# Substitutions in a minibinder against a thioredoxin-dependent peroxiredoxin

The target was a thioredoxin-dependent peroxiredoxin from a Flavobacteriaceae bacterium.

Target sequence: MLNLGDKVEEFEGFNQDGRKVKLSDYLDKNLILFFYPKASTPGCTLEACNLSEHFEDFQKKGYNVLGVSADSVERQKKFKEKFNLSYDLIADVDKKIIDQFGVFGEKQFMGKTHMGIYRTTFVISKQSVITQRIDKVKTKEHHSQIQIE

Starting binder sequence: SRILRRYRRILSRLGRDDISPRERRRLLRRLKRLLEDSPPDDLSDDEMMELEDFYFYVVELIDSYDDQSGRPTRYERRAYRRFMRFAERHYN

Backbone model:
Amino acid sequence: MLNLGDKVEEFEGFNQDGRKVKLSDYLDKNLILFFYPKASTPGCTLEACNLSEHFEDFQKKGYNVLGVSADSVERQKKFKEKFNLSYDLIADVDKKIIDQFGVFGEKQFMGKTHMGIYRTTFVISKQSVITQRIDKVKTKEHHSQIQIE
Amino acid sequence: SRILRRYRRILSRLGRDDISPRERRRLLRRLKRLLEDSPPDDLSDDEMMELEDFYFYVVELIDSYDDQSGRPTRYERRAYRRFMRFAERHYN
């Protein structure tokens, strides 16, 4: 998993509209990049909506927001529209971005093992350096866990 | 099934506008225990992620409980309906 001080290499993917986007497209500001396990599930929805409610404040303070999961373009579009999310979602179906950040792996739940995305948020500077990693996301108040500097 | 009827009863009561804060907390704790005691068999990784997401959503509701309104939010009602459909697929 990438950590504080790591340089993030350029990546590309398709957003919820099927448009190709790159990391550098979002680095005109600092970037809040959050990984979520599955679009439209209750916890992921609460997390995404919390960030959307604070999106204007983040932008005023020099921060973009970008969400990433392995959901299809169509599912990301439905998620964004249904909950009126203010920012882009990347459909990382092949997990290329997810694997680059190291946020996919073995999880234990109810005595069983499964493979899944770790709910993780990175803050990335305009110079493409990780300045914060949040591993224990509080979905209802996630905005308050992010250090604005 | 018996498990399915327990989920249906708990989730229906959690969705009522007139639920008291004490009753809501009690039912959320019962829901948490039912999820822990009776997980479905043979779930795919994707289905496990969905179950896990709902479980921790319930945990967060219990931990962050604010009893002032007593009314379930639109989010809560949607979460309960989504999980009820999941349970109907996986518990007979």

Every structure and outcome here came from computed predictions rather than from measurement.

## Tyr57 to Phe and Tyr75 to His

In the starting binder, Tyr57 on helix 3 lay against target Pro42 and Leu46, and Tyr75 on helix 4 against target Cys49 and Phe83. With Phe and His swapped in, the design ended up a stronger predicted binder and became the current lead.

Phe57 kept the same partners, while His75 hydrogen-bonded to the target's Pro42 backbone and touched Pro42, Thr45 and Leu46. The pair may have fitted this largely nonpolar patch better, though neither substitution could be credited alone.

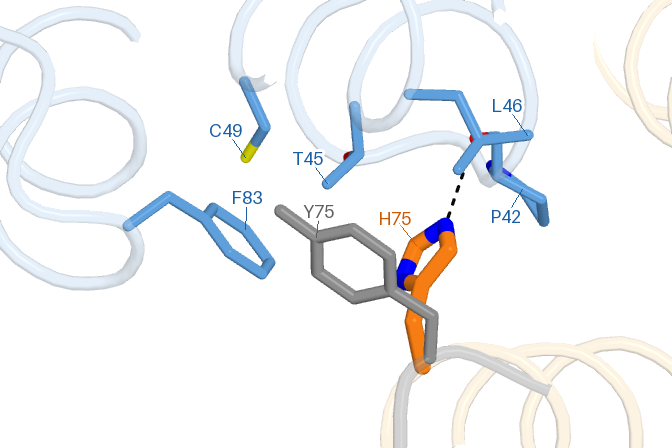
Tyr75 to His, with the old side chain gray, the new one orange, and target Pro42, Thr45, Leu46, Cys49 and Phe83 blue. In every panel, a dashed line is a polar contact in that particular model; the discussion ignores those that don't recur across predictions.

## Glu52 to Pro and Phe57 to Tyr

Binder Glu52, in helix 3, formed a salt bridge with target Lys107 and touched Phe109, while Phe57 met target Pro42 and Leu46. Introducing Pro and Tyr sharply lowered predicted binding.

The variant could not be placed reliably on the target. Proline was the likelier culprit, since it disrupts helices and Tyr57 merely restored the starting residue.

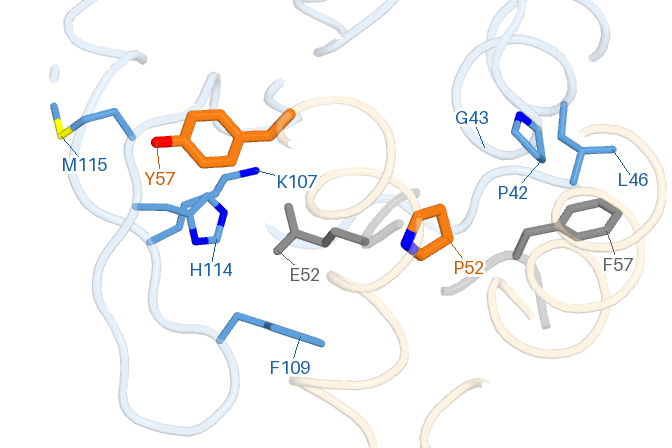
Glu52 to Pro and Phe57 to Tyr, with target residues including Pro42, Leu46, Lys107 and Phe109.

## Glu36 to Ile

Glu36, on the binder's helix 2, rested against target Met110. The binder with Ile there was expected to bind far less avidly than the current lead.

Ile36 only grazed Met110, and binder Glu50 lost a salt bridge to target Lys38. Removing a negative charge may have mattered, but the local contacts hardly explained so large a drop.

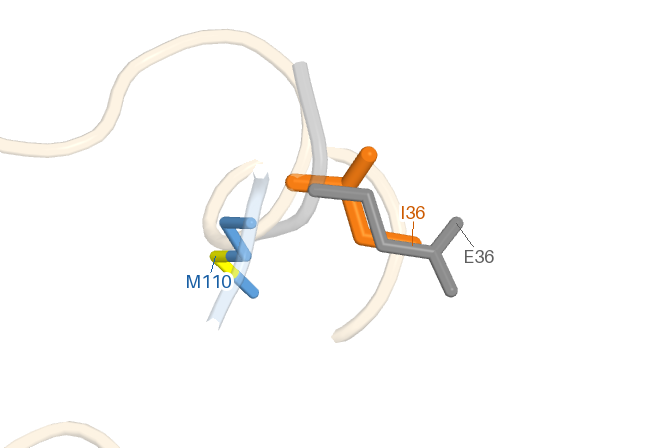
Glu36 to Ile beside target Met110.

## His75 to Met

Binder His75 touched target Pro42, Thr45 and Leu46, with a hydrogen bond to the Pro42 backbone. Carrying Met instead, the binder was predicted to attach about as firmly, and His stayed.

Met75 lay against Thr45, Leu46 and Cys49 without that bond, which suggested that nonpolar contact could serve equally well here.

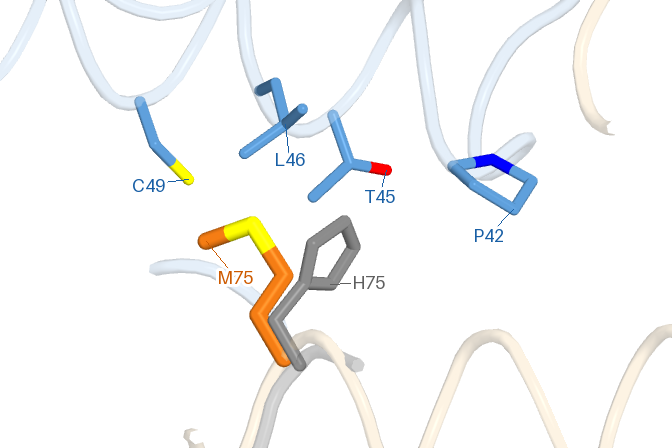
His75 to Met among target Pro42, Thr45, Leu46 and Cys49.

## Glu60 to Tyr

Glu60, on binder helix 3, hydrogen-bonded to the target's Thr139 side chain and the backbone of Thr139 and Lys140. Swapping in Tyr left a weaker predicted binder.

Tyr60 leaned on target Leu46 and Lys140 but made none of those bonds. A carboxylate can accept several hydrogen bonds from a loop at once, and ring contacts apparently could not compensate.

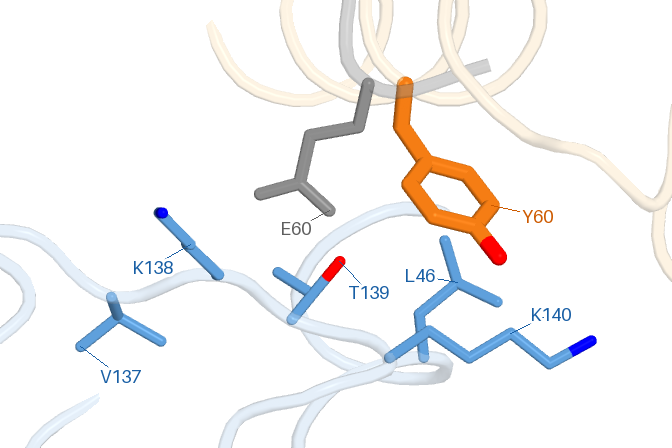
Glu60 to Tyr with target Leu46 and Val137 through Lys140.

## Met48 to Val and Leu51 to Ser

Both of these helix 3 residues touched target Phe109, and Met48 also reached target His114. Introducing Val and Ser greatly reduced modelled binding.

Val48 retained both partners, whereas Ser51 scarcely reached Phe109. The shorter side chains probably gave that ring less hydrophobic cover, although their separate effects were unknown.

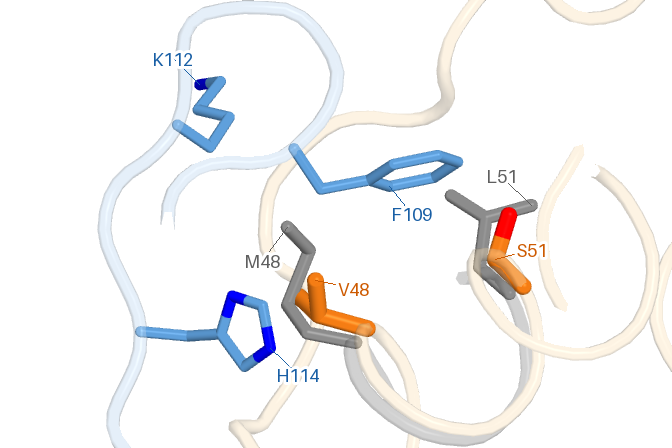
Met48 to Val and Leu51 to Ser near target Phe109, Lys112 and His114.

## Asp46 to Pro and Glu60 to Phe

On binder helix 3, Asp46 only brushed target Lys38, while Glu60 hydrogen-bonded to target Thr139 and Lys140. The binder with Pro and Phe was expected to bind much less avidly than the current lead.

Pro46 still brushed Lys38. Phe60, like Tyr before it, traded the hydrogen bonds for contact with target Leu46 and Lys140. That loss probably hurt, and proline may also have strained the helix.

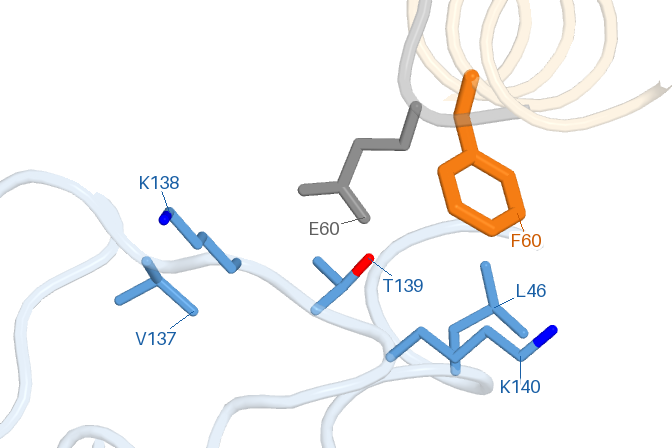
Glu60 to Phe with target Leu46 and Val137 through Lys140.

## Arg82 to Tyr

Arg82, on binder helix 4, lay against target Thr41 and Pro42. Carrying Tyr there, the binder was predicted to attach more firmly, and this variant became the current lead.

Tyr82 touched the same two residues, and binder Glu50 gained contact with target Lys38. A rigid aromatic ring plausibly suited the proline surface better than a flexible, charged chain.

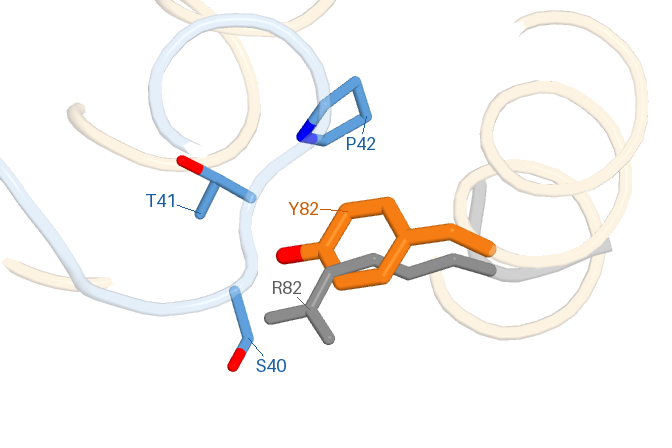
Arg82 to Tyr beside target Ser40, Thr41 and Pro42.

## Asp53 to Asn

Asp53, on binder helix 3, hydrogen-bonded to target Thr41 and the backbone of Gly43 and Cys44, and formed a salt bridge with Arg119. With Asn swapped in, the design ended up a far weaker predicted binder.

Asn53 kept the bonds to Thr41 and Gly43 but lost Cys44 and Arg119, and binder Glu60 lost its bond to target Lys140. Since Asn and Asp are nearly the same size, the site appeared to need the negative charge.

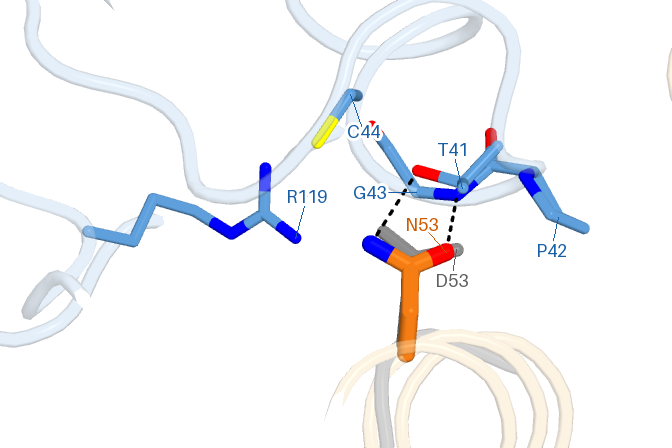
Asp53 to Asn with target Thr41 through Cys44 and Arg119.

## Arg16 to Glu

Arg16 sat in a binder loop with no lasting target contact. Introducing Glu left predicted binding essentially intact, and the substitution was not kept.

Glu16 found no partner either, so the charge reversal was probably too remote to matter.

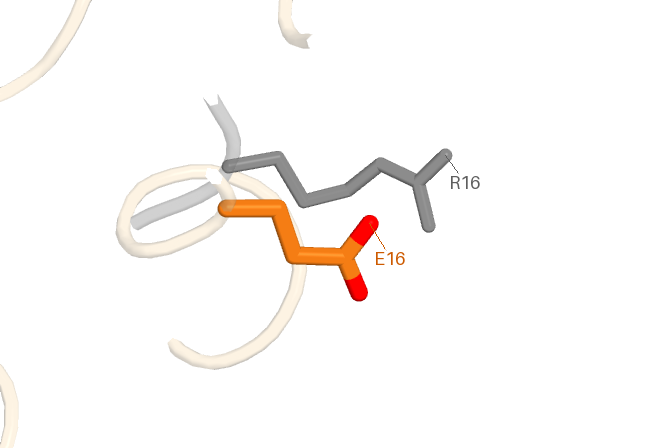
Arg16 to Glu, with no target residue near enough to show.

## Arg78 to Tyr

In the current lead, Arg78 on helix 4 touched only target Phe83. The binder with Tyr there was expected to bind more avidly, and it took over as the current lead.

Tyr78 hydrogen-bonded to the target's Ser40 backbone and settled against Ser40, Thr45, Lys82 and Phe83. The ring seemed to fill this patch while its hydroxyl anchored it. Removing a positive charge near Lys82 may also have helped.

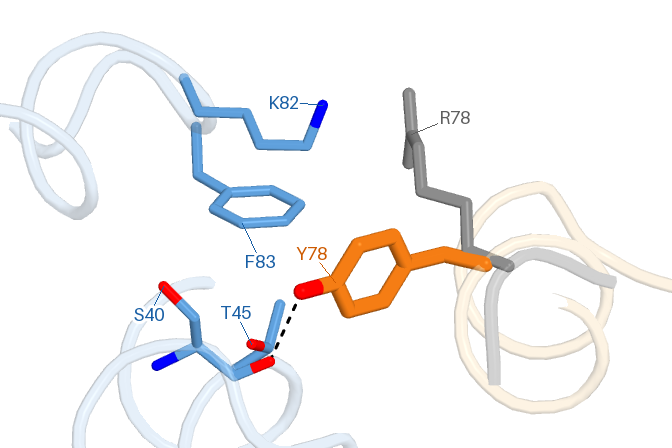
Arg78 to Tyr among target Ser40, Thr45, Lys82 and Phe83.

## Asp53 to Tyr and Glu60 to Ala

Binder Asp53 engaged target Thr41 through Cys44 plus Arg119, and Glu60 held target Thr139 and Lys140. Carrying Tyr and Ala, the binder was predicted to attach far less firmly.

Tyr53 merely rested on Pro42 and Gly43, Ala60 had no consistent partner, and binder Phe54 and Phe57 came away from target Pro42. Losing both polar networks was the likely cause, perhaps compounded by tyrosine's bulk.

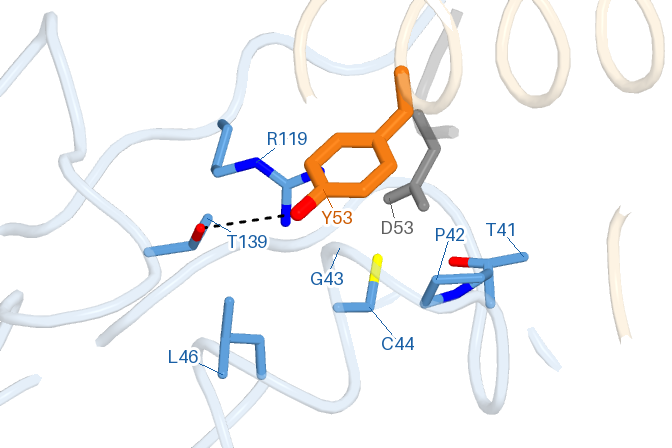
Asp53 to Tyr with target residues including Thr41 through Cys44 and Arg119.

## Arg74 to Gly

Arg74, on binder helix 4, made no persistent contact with the target. Swapping in Gly gave a variant modelled to bind much like the current lead, which was retained.

Gly74 made none either. Glycine can loosen a helix, but any such cost was not apparent here.

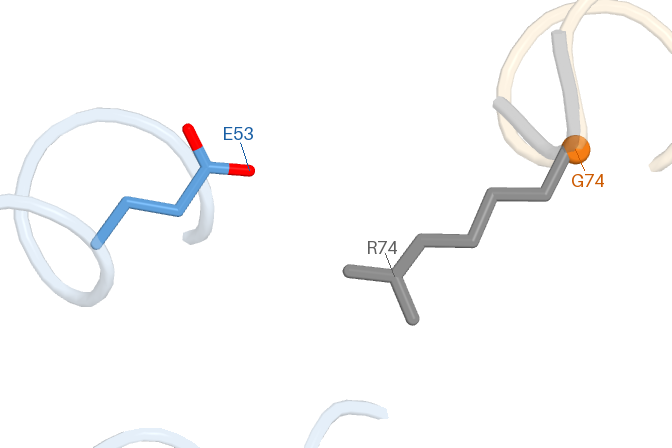
Arg74 to Gly with target Glu53.

## Met49 to Gln

Met49, on binder helix 3, lay against target Pro37 and Gly116. Introducing Gln left computed binding about the same, so Met stayed.

Gln49 kept Gly116, lost Pro37 and hydrogen-bonded to the backbone of target Ile117. The new polar bond may have offset the lost nonpolar contact.

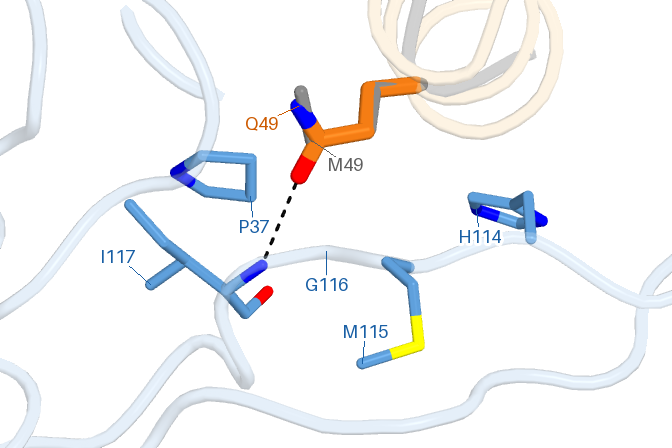
Met49 to Gln near target Pro37 and His114 through Ile117.

## Tyr82 to Asn

Binder Tyr82 covered target Thr41 and Pro42. The binder with Asn there was expected to bind less avidly than the current lead.

Asn82 only skimmed target Ser40, Thr41 and Pro42. It was probably too short for a surface that both Arg and Tyr had reached.

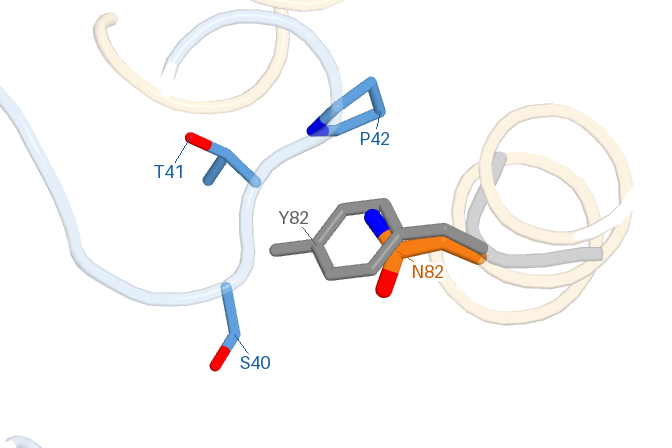
Tyr82 to Asn beside target Ser40, Thr41 and Pro42.

## Glu36 to Asp

Binder Glu36 still rested against target Met110. Carrying Asp, the binder was predicted to attach with roughly equal firmness, and Glu was kept.

Asp36 made only glancing contact with Met110, just as Ile had in an earlier lead. Their different outcomes hinted that charge or polarity mattered more here than that contact.

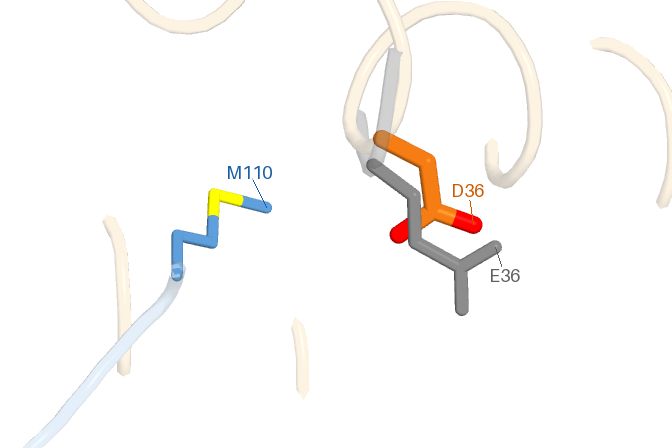
Glu36 to Asp beside target Met110.

## Ala79 to Arg

Ala79, on binder helix 4, sat against target Pro42. With Arg swapped in, the design ended up a much weaker predicted binder.

No dependable model of the complex emerged, so the new contacts were unknown. A long, charged side chain probably could not fit where a methyl group had.

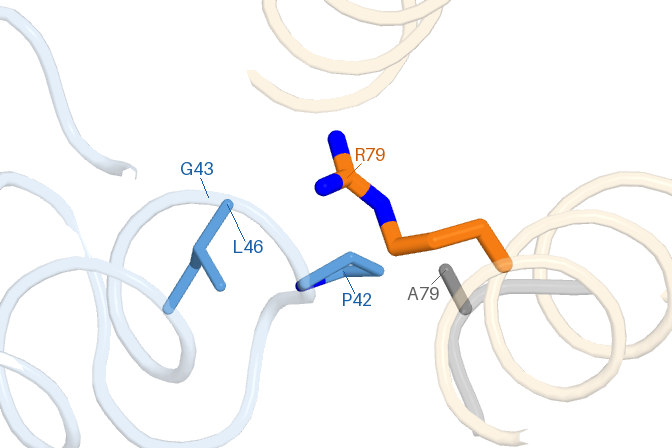
Ala79 to Arg with target Pro42, Gly43 and Leu46.

## The final design and what the target favored

The best design carried Tyr57 to Phe, Tyr75 to His, Arg78 to Tyr and Arg82 to Tyr. It had a confidently modelled interface and was predicted to bind far better than the starting binder.

Final sequence: SRILRRYRRILSRLGRDDISPRERRRLLRRLKRLLEDSPPDDLSDDEMMELEDFYFFVVELIDSYDDQSGRPTRHERYAYRYFMRFAERHYN

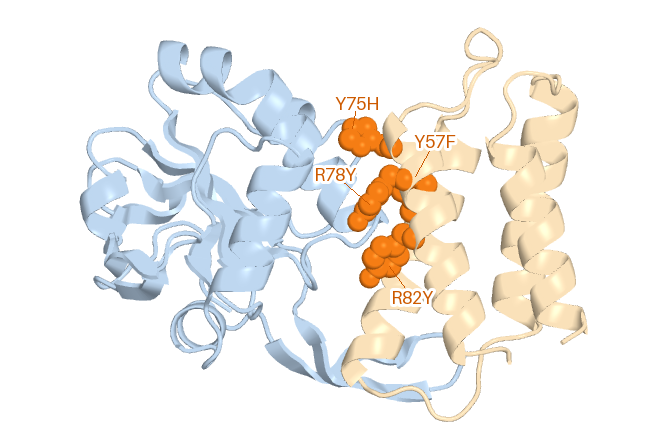
The final complex, with the target pale blue, the binder pale orange and the substituted side chains as orange spheres.

The predictions favored two acidic anchors on binder helix 3: Asp53 for target Thr41, Gly43, Cys44 and Arg119, and Glu60 for target Thr139 and Lys140. They also favored sizeable hydrophobic side chains at binder positions 48 and 51, tested only together, against target Phe109. Around target Ser40 through Leu46, the preferred binder offered Phe57, a small Ala79 and tyrosines at 78 and 82.

There was latitude for His or Met at binder position 75, Met or Gln at 49, and either acid at 36, while the substitutions at 16 and 74 made little difference. The predictions argued against neutralizing either anchor, Ile at 36, bulk at 79, a short side chain at 82 and, probably, proline in helix 3.